The target is an XRE family transcriptional regulator from Hyphomicrobiales, possibly a single domain of it.

Target sequence: MRLSGRQVGEVIGVSPATVSRLRSEGYRLEPGTKPFELAVLFVRLYRALDAMTGGDDAVSAAWLAAPNLALDAVPAERIRTVSGLLDVIAYLDARRARV

Starting nanobody, numbered sequentially along the chain: QVQLQESGGGLVQAGGSLRLSCAASGSTITVYNTGWYRQAPGKQRELLASILIRDMIQYADSVKDRFTISRDNAKNTVYLQINSLKPEDTAVYYCNSIIRSGSSPLESYWGQGTQVTVSS

Predicted complex (target, then binder):
């Protein structure tokens, strides 16, 4: 499944420009900086969601928006911090491995 | 227009059971996630059980041995079987679903609630 930068940004809450740079590019973030490390984590989140949802943007958005008892949070709110983003990624990766 | 409607509440003695229904209606709808909540007087609304994507079912620890959530996709209806009821389960029970109608954006909808009263 291919998503536009706008669609990905809407699903995970990052700008379409950031998504486009991460997908197509050449975007030169300094490795080891907070912006670069954050961008890597959002790509991991997107891929984990895509794998779990079968590439359906609406399903991914719905999952992020719904309270999740295992995470004790709404994932869309949890990913606003780095620690929460890591927790959500780990949760999704564990679910994918069990399927 | 999209509507959610809970049903199946009522008065029941302690130890009894009820089956709550959350029916979604509307033209060309897709129901993505549904959660069951309850709110007792003077308390915060709490999430009890949910069906998320790919039939991922979750329960709050307080109810996981007594409550069972299930779905009938043909009827766009989600059920909550509530067993071994206790007086402290007395509350208004609500469902919330994330639904798309036609090509519209996803939206969250709440039902009106159904009263469950457990007498001792």
């Amino acid at each position: 499944m291919r998503l536009s930068g706008r669609q990905v940004g809407e699903v995970i809450g990052v700008s379409p420009a950031t998504v486009s740079r991460l997908r197509s590019e050449g975007y030169r973030l300094e490795p080891g900086t907070k912006p670069f490390e954050l961008a890597v984590l959002f790509v991991r989140l997107y891929r984990a969601l895509d794998a779990m949802t079968g590439g359906d943007d609406a399903v991914s958005a719905a999952w992020l928006a719904a309270p999740n008892l295992a995470l004790d949070a709404v994932p869309a709110e949890r990913i606003r911090t780095v620690s929460g983003l890591l927790d959500v990624i780990a949760y999704l990766d564990a679910r994918r491995a069990r399927v | 227009q999209v509507q959610l409607q809970e049903s199946g509440g009522g008065l029941v003695q302690a130890g009894g059971s009820l089956r709550l229904s959350c029916a979604a209606s509307g033209s060309t709808i897709t129901v993505y996630n549904t959660g069951w909540y309850r709110q007792a007087p003077g308390k915060q609304r709490e999430l009890l059980a949910s069906i998320l994507i790919r039939d991922m079912i979750q329960y709050a620890d307080s109810v996981k041995d007594r409550f069972t959530i299930s779905r009938d996709n043909a009827k766009n209806t989600v059920y909550l079987q509530i067993n071994s009821l206790k007086p402290e389960d007395t509350a208004v029970y609500y469902c919330n679903s994330i639904i798309r109608s036609g090509s519209s954006p996803l939206e969250s909808y709440w039902g009106q609630g159904t009263q469950v009263t457990v007498s001792s």

All structures, and all verdicts on whether binding rose, fell or held steady, came from computation rather than measurement.

## Mutant 1: Y32W/I53T/L106H

Y32W/I53T/L106H was expected to hurt binding. In the parent sequence, Y32 (CDR1) lay against target A58, V59 and A62, I53 (CDR2) against target M52, V59 and W63, and L106 (CDR3) against target A58, A61 and A62. The mutant could not be placed reliably, leaving it unclear which change to this nonpolar contact surface mattered.

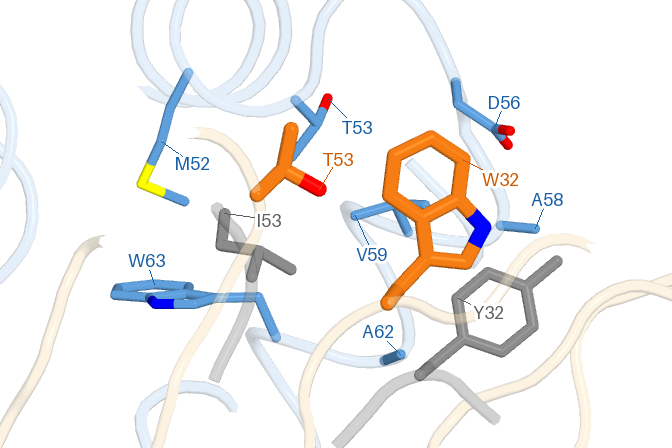
Y32W and I53T near target M52, A58, V59, A62 and W63, with old side chains gray, new ones orange and target residues blue. The close-ups each come from a single predicted structure, whose polar contacts are dashed; the text follows the consensus of the predictions, so the two can differ.

## Mutant 2: Y32T

Y32T alone was predicted to be very damaging. No dependable pose emerged, but threonine is probably too short to cover target A58, V59 and A62 as the tyrosine ring did.

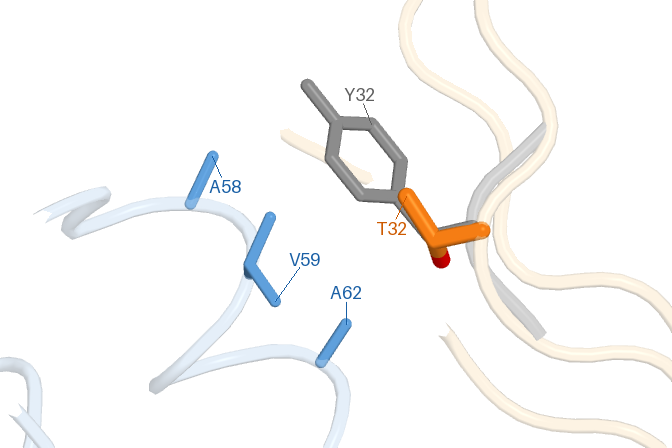
Y32T overlaid on the parent pose beside target A58, V59 and A62.

## Mutant 3: R54S/M56W/I98V

R54S/M56W/I98V was a much poorer predicted binder. In CDR2, R54 had hydrogen-bonded to the backbone of target M52, and M56 had rested against target R95. I98 in CDR3 had covered target A62, A65 and A66. The mutant's placement was too uncertain to show which contacts survived.

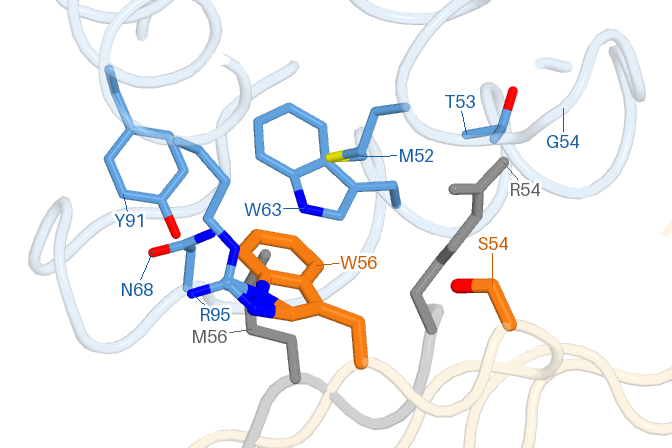
M56W and R54S near target M52, W63, Y91 and R95.

## Mutant 4: N33S/L52K/I98V

N33S/L52K/I98V was computed to be unfavorable. N33 in CDR1 had touched target A62 and A66 and hydrogen-bonded to the A62 backbone, while L52 in CDR2 had met target W63. Shortening binder positions 33 and 98 while adding a charge at 52 may have disrupted this patch, though no trustworthy pose supported the idea.

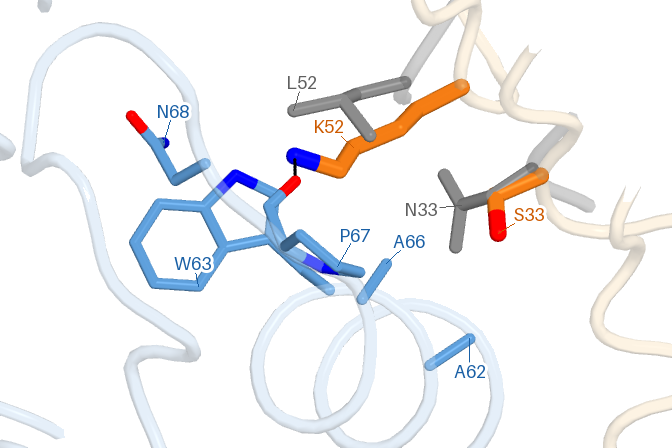
L52K and N33S near target A62, W63 and A66.

## Mutant 5: Y32W/Y59A/R100W

Y32W/Y59A/R100W was expected to be a weaker binder, and its pose was unresolved. Binder Y59 (CDR2) and R100 (CDR3) had only grazed target L69 and A58, respectively. That made Y32W, shared with mutant 1, a plausible but unproven cause.

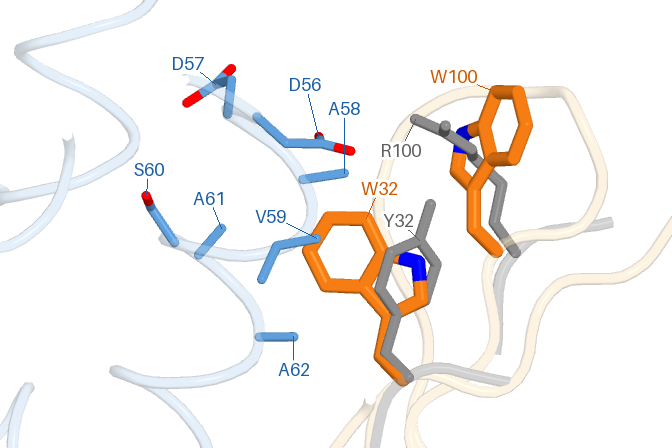
Y32W and R100W overlaid on the parent pose near target A58, V59 and A62.

## Mutant 6: N33Y/M56P/I98V

N33Y/M56P/I98V was predicted to be tolerated, with little net change. Y33 kept target A66 but lost the bond to A62, P56 still met target R95, and the shorter V98 merely brushed target A62. Elsewhere, binder I53 left target W63, while binder L52, R54 and D55 made new contacts with target A62, T53 and W63, respectively. Gains and losses may have cancelled, and the parent sequence was kept.

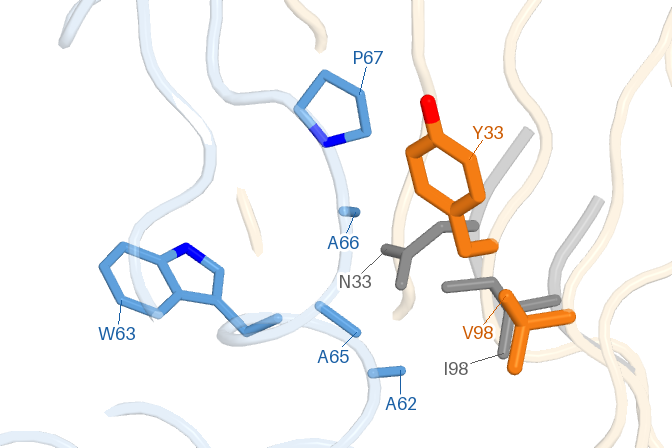
N33Y and I98V near target A62, A65 and A66.

## Mutant 7: Q58W

Q58W was expected to hurt badly. Binder Q58 in CDR2 had hydrogen-bonded to target N68, Y91 and the L69 backbone. The mutant had no reliable placement, but a bulky indole probably cannot stand in for an amide that both donates and accepts hydrogen bonds.

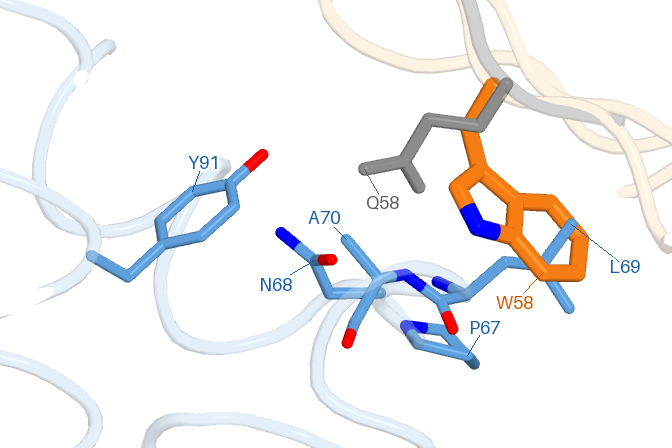
Q58W overlaid on the parent pose near target N68, L69 and Y91.

## Mutant 8: Y32E/Q58K/R100L

Y32E/Q58K/R100L was computed to be strongly unfavorable. It put a carboxylate where the binder had faced nonpolar target A58, V59 and A62, replaced the Q58 amide with a pure donor, and changed the peripheral R100. Either new charge could have been costly, but the pose was too uncertain to tell.

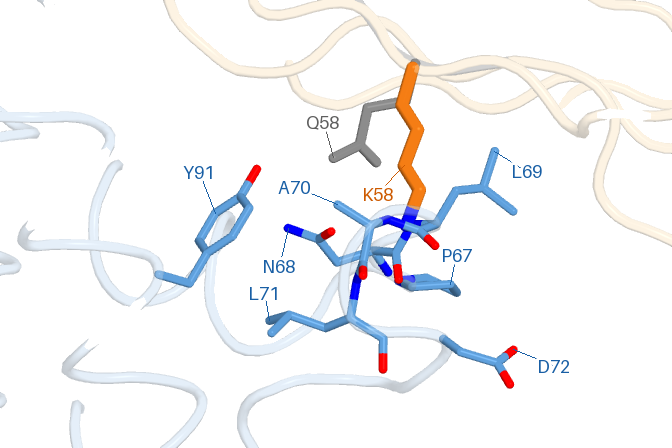
Q58K overlaid on the parent pose near target N68, L69 and Y91.

## Mutant 9: T28S/N33Y/M56Y

T28S/N33Y/M56Y was expected to be a much stronger binder and became the parent sequence. Y56 kept the contact with target R95 and also reached target M52, touching it and hydrogen-bonding to its backbone. Y33 stayed against target A66 and exchanged the backbone bond at target A62 for one at P67. Position 28 in CDR1 made no lasting contact before or after. Binder L52 gained target V59, while I53 lost target W63.

Tyrosine offers a broad ring and a hydroxyl together, which may suit this partly polar surface, although no substitution was tested alone.

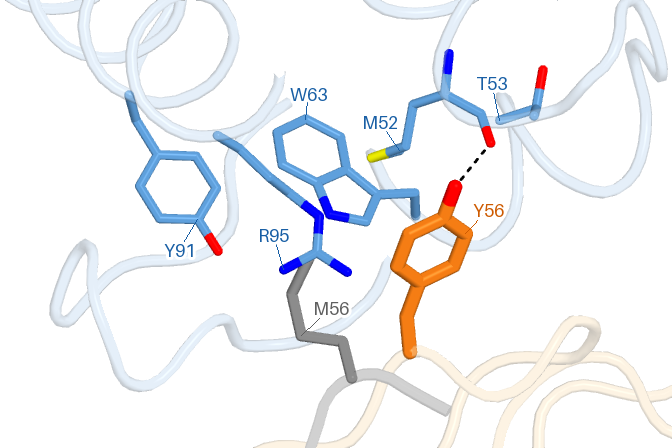
M56Y near target M52, W63, Y91 and R95.

## Mutant 10: L52I/Y59K/R100H

L52I/Y59K/R100H was predicted to be highly damaging. Binder L52 had spanned target V59, A62 and W63, whereas I52 reached only W63. K59 skimmed target L69 as tyrosine had. H100 removed a like-charge approach to target R2, but any benefit was outweighed, perhaps by the lost packing.

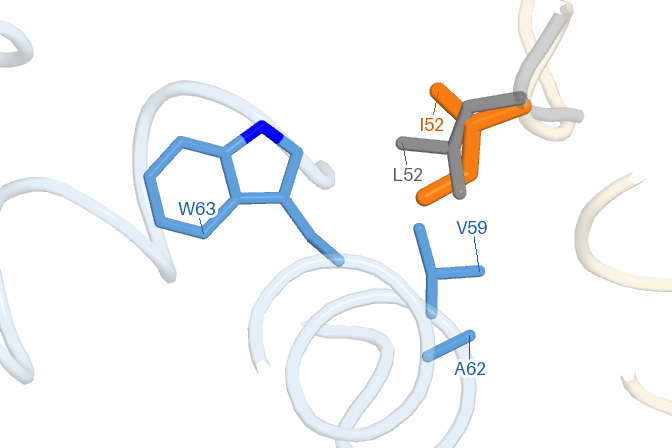
L52I beside target V59, A62 and W63.

## Mutant 11: I53Y/R54K/L106K

I53Y/R54K/L106K was a far poorer predicted binder, with no convincing pose. Binder I53 had touched target V59, and R54 had bonded to the backbone of target T53. L106 had covered target A58, A61 and A62, whose methyl groups offer a lysine charge no partner, one possible reason for the decline.

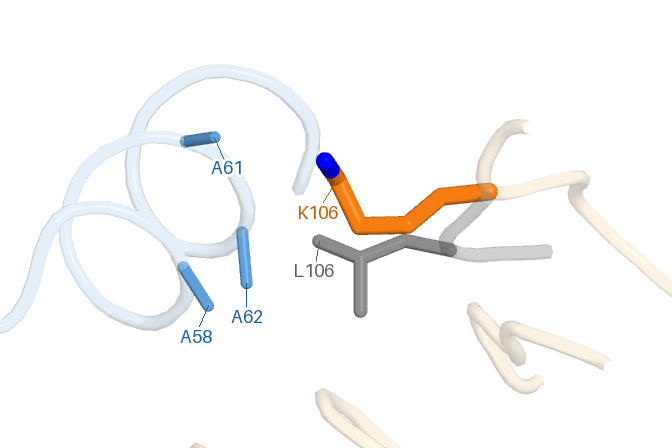
L106K beside target A58, A61 and A62.

## Mutant 12: I53F/R54Y/I98L

I53F/R54Y/I98L was expected to hurt. F53 retained target V59, and L98 retained target A62, A65 and A66. Y54 lost the backbone bond to target T53 but lay against T53 and V59 and bonded to target D56. Binder Y56 also gained a bond to target W63. These contacts did not explain the outcome.

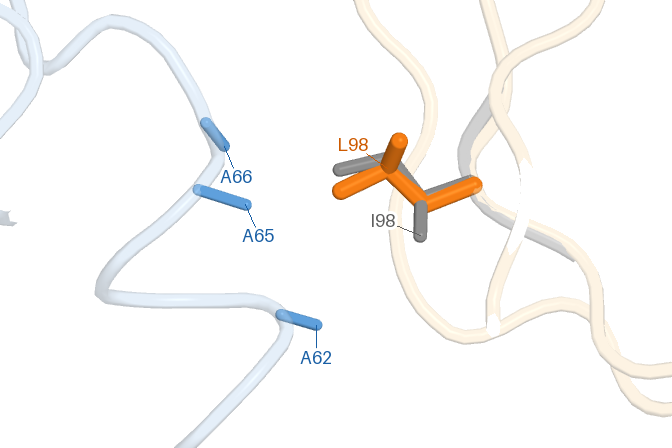
I98L beside target A62, A65 and A66.

## Mutant 13: Y56L/Q58E/E107K

Y56L/Q58E/E107K was expected to be a weaker binder. L56 still touched target M52 but lost the backbone bond and the contact with target R95. E58 kept its bond to target Y91 and formed a salt bridge with R95, yet gave up the bonds to target N68 and L69. Position 107 in CDR3 stayed clear of the target. The new ion pair apparently did not repay the losses.

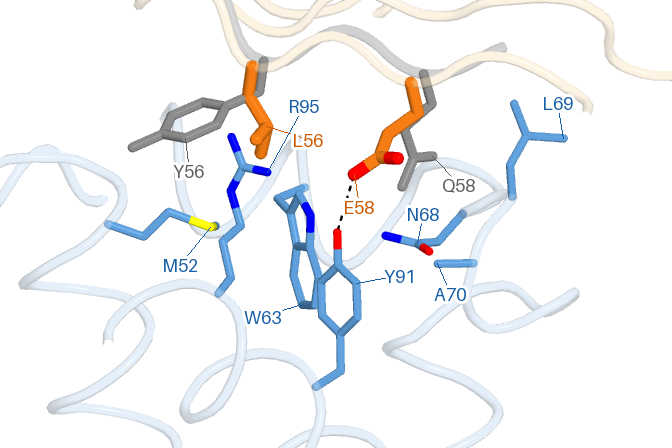
Q58E and Y56L near target M52, N68, L69, Y91 and R95.

## Mutant 14: S104G

S104G left predicted binding essentially unchanged and was not carried forward. Neither residue at this CDR3 position engaged the target consistently.

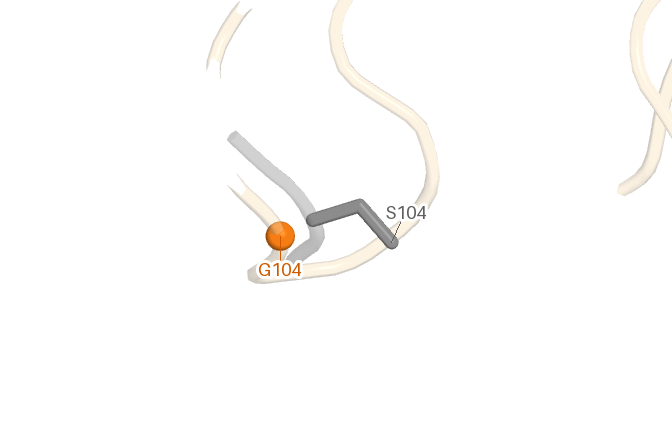
S104G, with no target residue near enough to draw.

## Mutant 15: I53T

I53T was predicted to be advantageous and entered the parent sequence. Threonine only brushed target V59, where isoleucine had made full contact. Binder Y56 gained a hydrogen bond to target W63, while Q58 lost its bond to target Y91. The smaller residue may have let CDR2 settle differently. The same substitution had appeared in mutant 1, so its effect may depend on the accompanying residues.

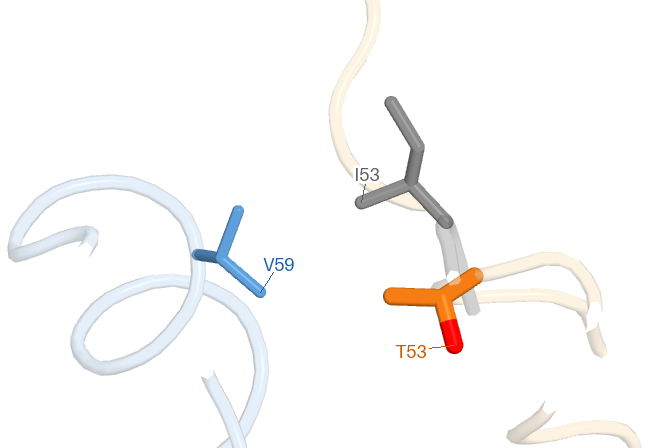
I53T beside target V59.

## Mutant 16: Y33F/Y56V/I98Y

Y33F/Y56V/I98Y was computed to be unfavorable. In the parent sequence, Y56 now lay against target M52, W63 and R95 and hydrogen-bonded to W63, N68 and Y91. V56 made only glancing contact with M52 and R95, the most conspicuous loss. F33 kept target A66, while Y98 gave up target A62 and gained a backbone bond to A65.

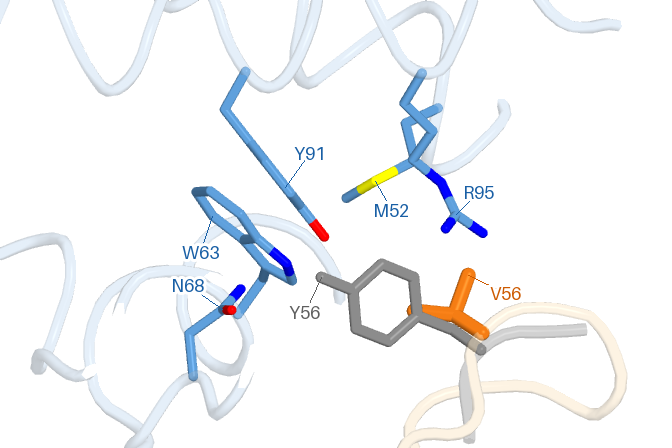
Y56V near target M52, W63, N68, Y91 and R95.

## Mutant 17: Y32F/L52R/I98T

Y32F/L52R/I98T was expected to be a far weaker binder. F32 kept target A58 and V59 and added A62. R52 kept target W63 and bonded to the P67 backbone, but lost V59. T98 left target A65 and A66 and scarcely reached A62. Binder Y33 and R54 gained contacts, but Y56 lost target W63 and D55 lost its backbone bond to target R95. Polar replacements at 52 and 98 may have loosened the nonpolar center.

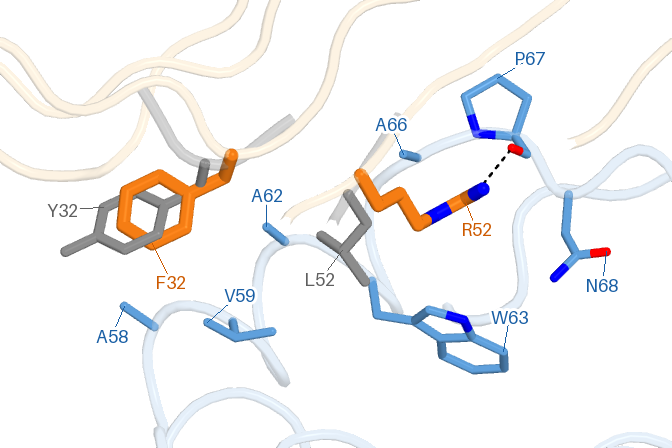
Y32F and L52R near target A58, V59, A62, W63 and P67.

## Mutant 18: T53R/Y59F/I98A

T53R/Y59F/I98A was predicted to be severely damaging. R53 restored contact with target V59 and F59 still grazed target L69, but A98 kept only a faint touch on A62 of the three target alanines. Despite new contacts from binder L52 and R54, Y56 lost its bonds to target W63 and N68, and D55 its bond to target R95. Both the gap at 98 and the bulk at 53 could have contributed.

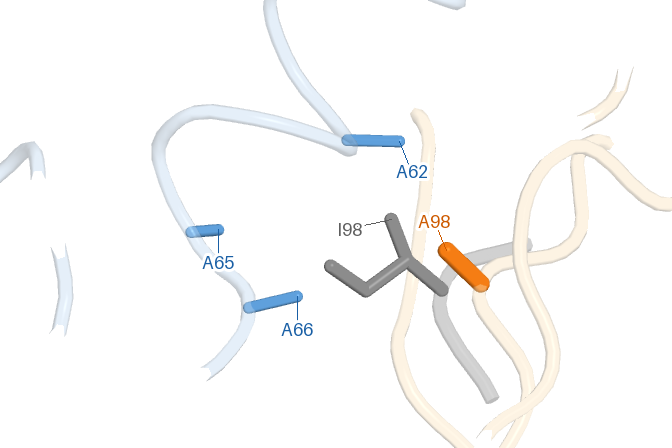
I98A beside target A62, A65 and A66.

## Mutant 19: L52I

L52I alone was a poorer predicted binder. As in mutant 10, I52 kept target W63 but lost V59. Binder L106 also lost target A62, although Q58 regained its bond to target Y91. Isoleucine is the same size as leucine but branches nearer the backbone, so shape probably mattered here.

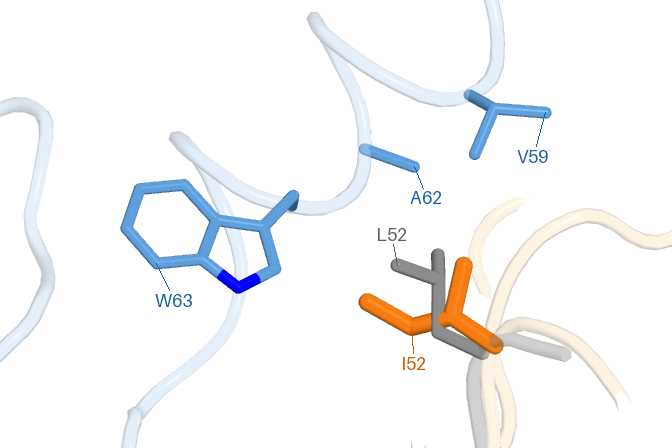
L52I near target V59, A62 and W63.

## The final design

Mutant 15 was the best design overall, carrying T28S/N33Y/I53T/M56Y. It was a far better predicted binder than the start, with a moderately confident modelled interface.

Final sequence: QVQLQESGGGLVQAGGSLRLSCAASGSSITVYYTGWYRQAPGKQRELLASILTRDYIQYADSVKDRFTISRDNAKNTVYLQINSLKPEDTAVYYCNSIIRSGSSPLESYWGQGTQVTVSS

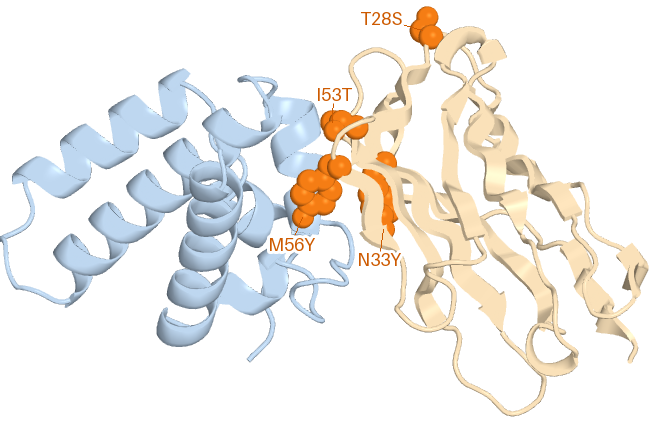
The final complex, with the target pale blue, the binder pale orange and the side chains changed from the start as orange spheres.

## What the target wants

The predictions favored close nonpolar coverage of the target helix from A58 to A66. The binder supplied a tyrosine ring at 32 over A58 and V59, leucine at 52 across V59 and W63, isoleucine at 98 over A62, A65 and A66, and leucine at 106 over A58, A61 and A62. Binder Y33 added contact with target A66, and framework L47, never varied, covered target P67 and L69.

Around target N68, Y91 and R95, the predictions favored neutral hydrogen-bonding side chains, namely tyrosine at binder 56 and glutamine at 58, supported by the backbone of D55. At binder 53, the small threonine was preferred to isoleucine.

The clearest substitutions to avoid, each predicted to hurt by itself, were Y32T, Q58W and L52I. Evidence from combined substitutions also argued, less firmly, against charges facing the nonpolar helix, shortening I98, bulky residues at 53 and aliphatic replacements for Y56.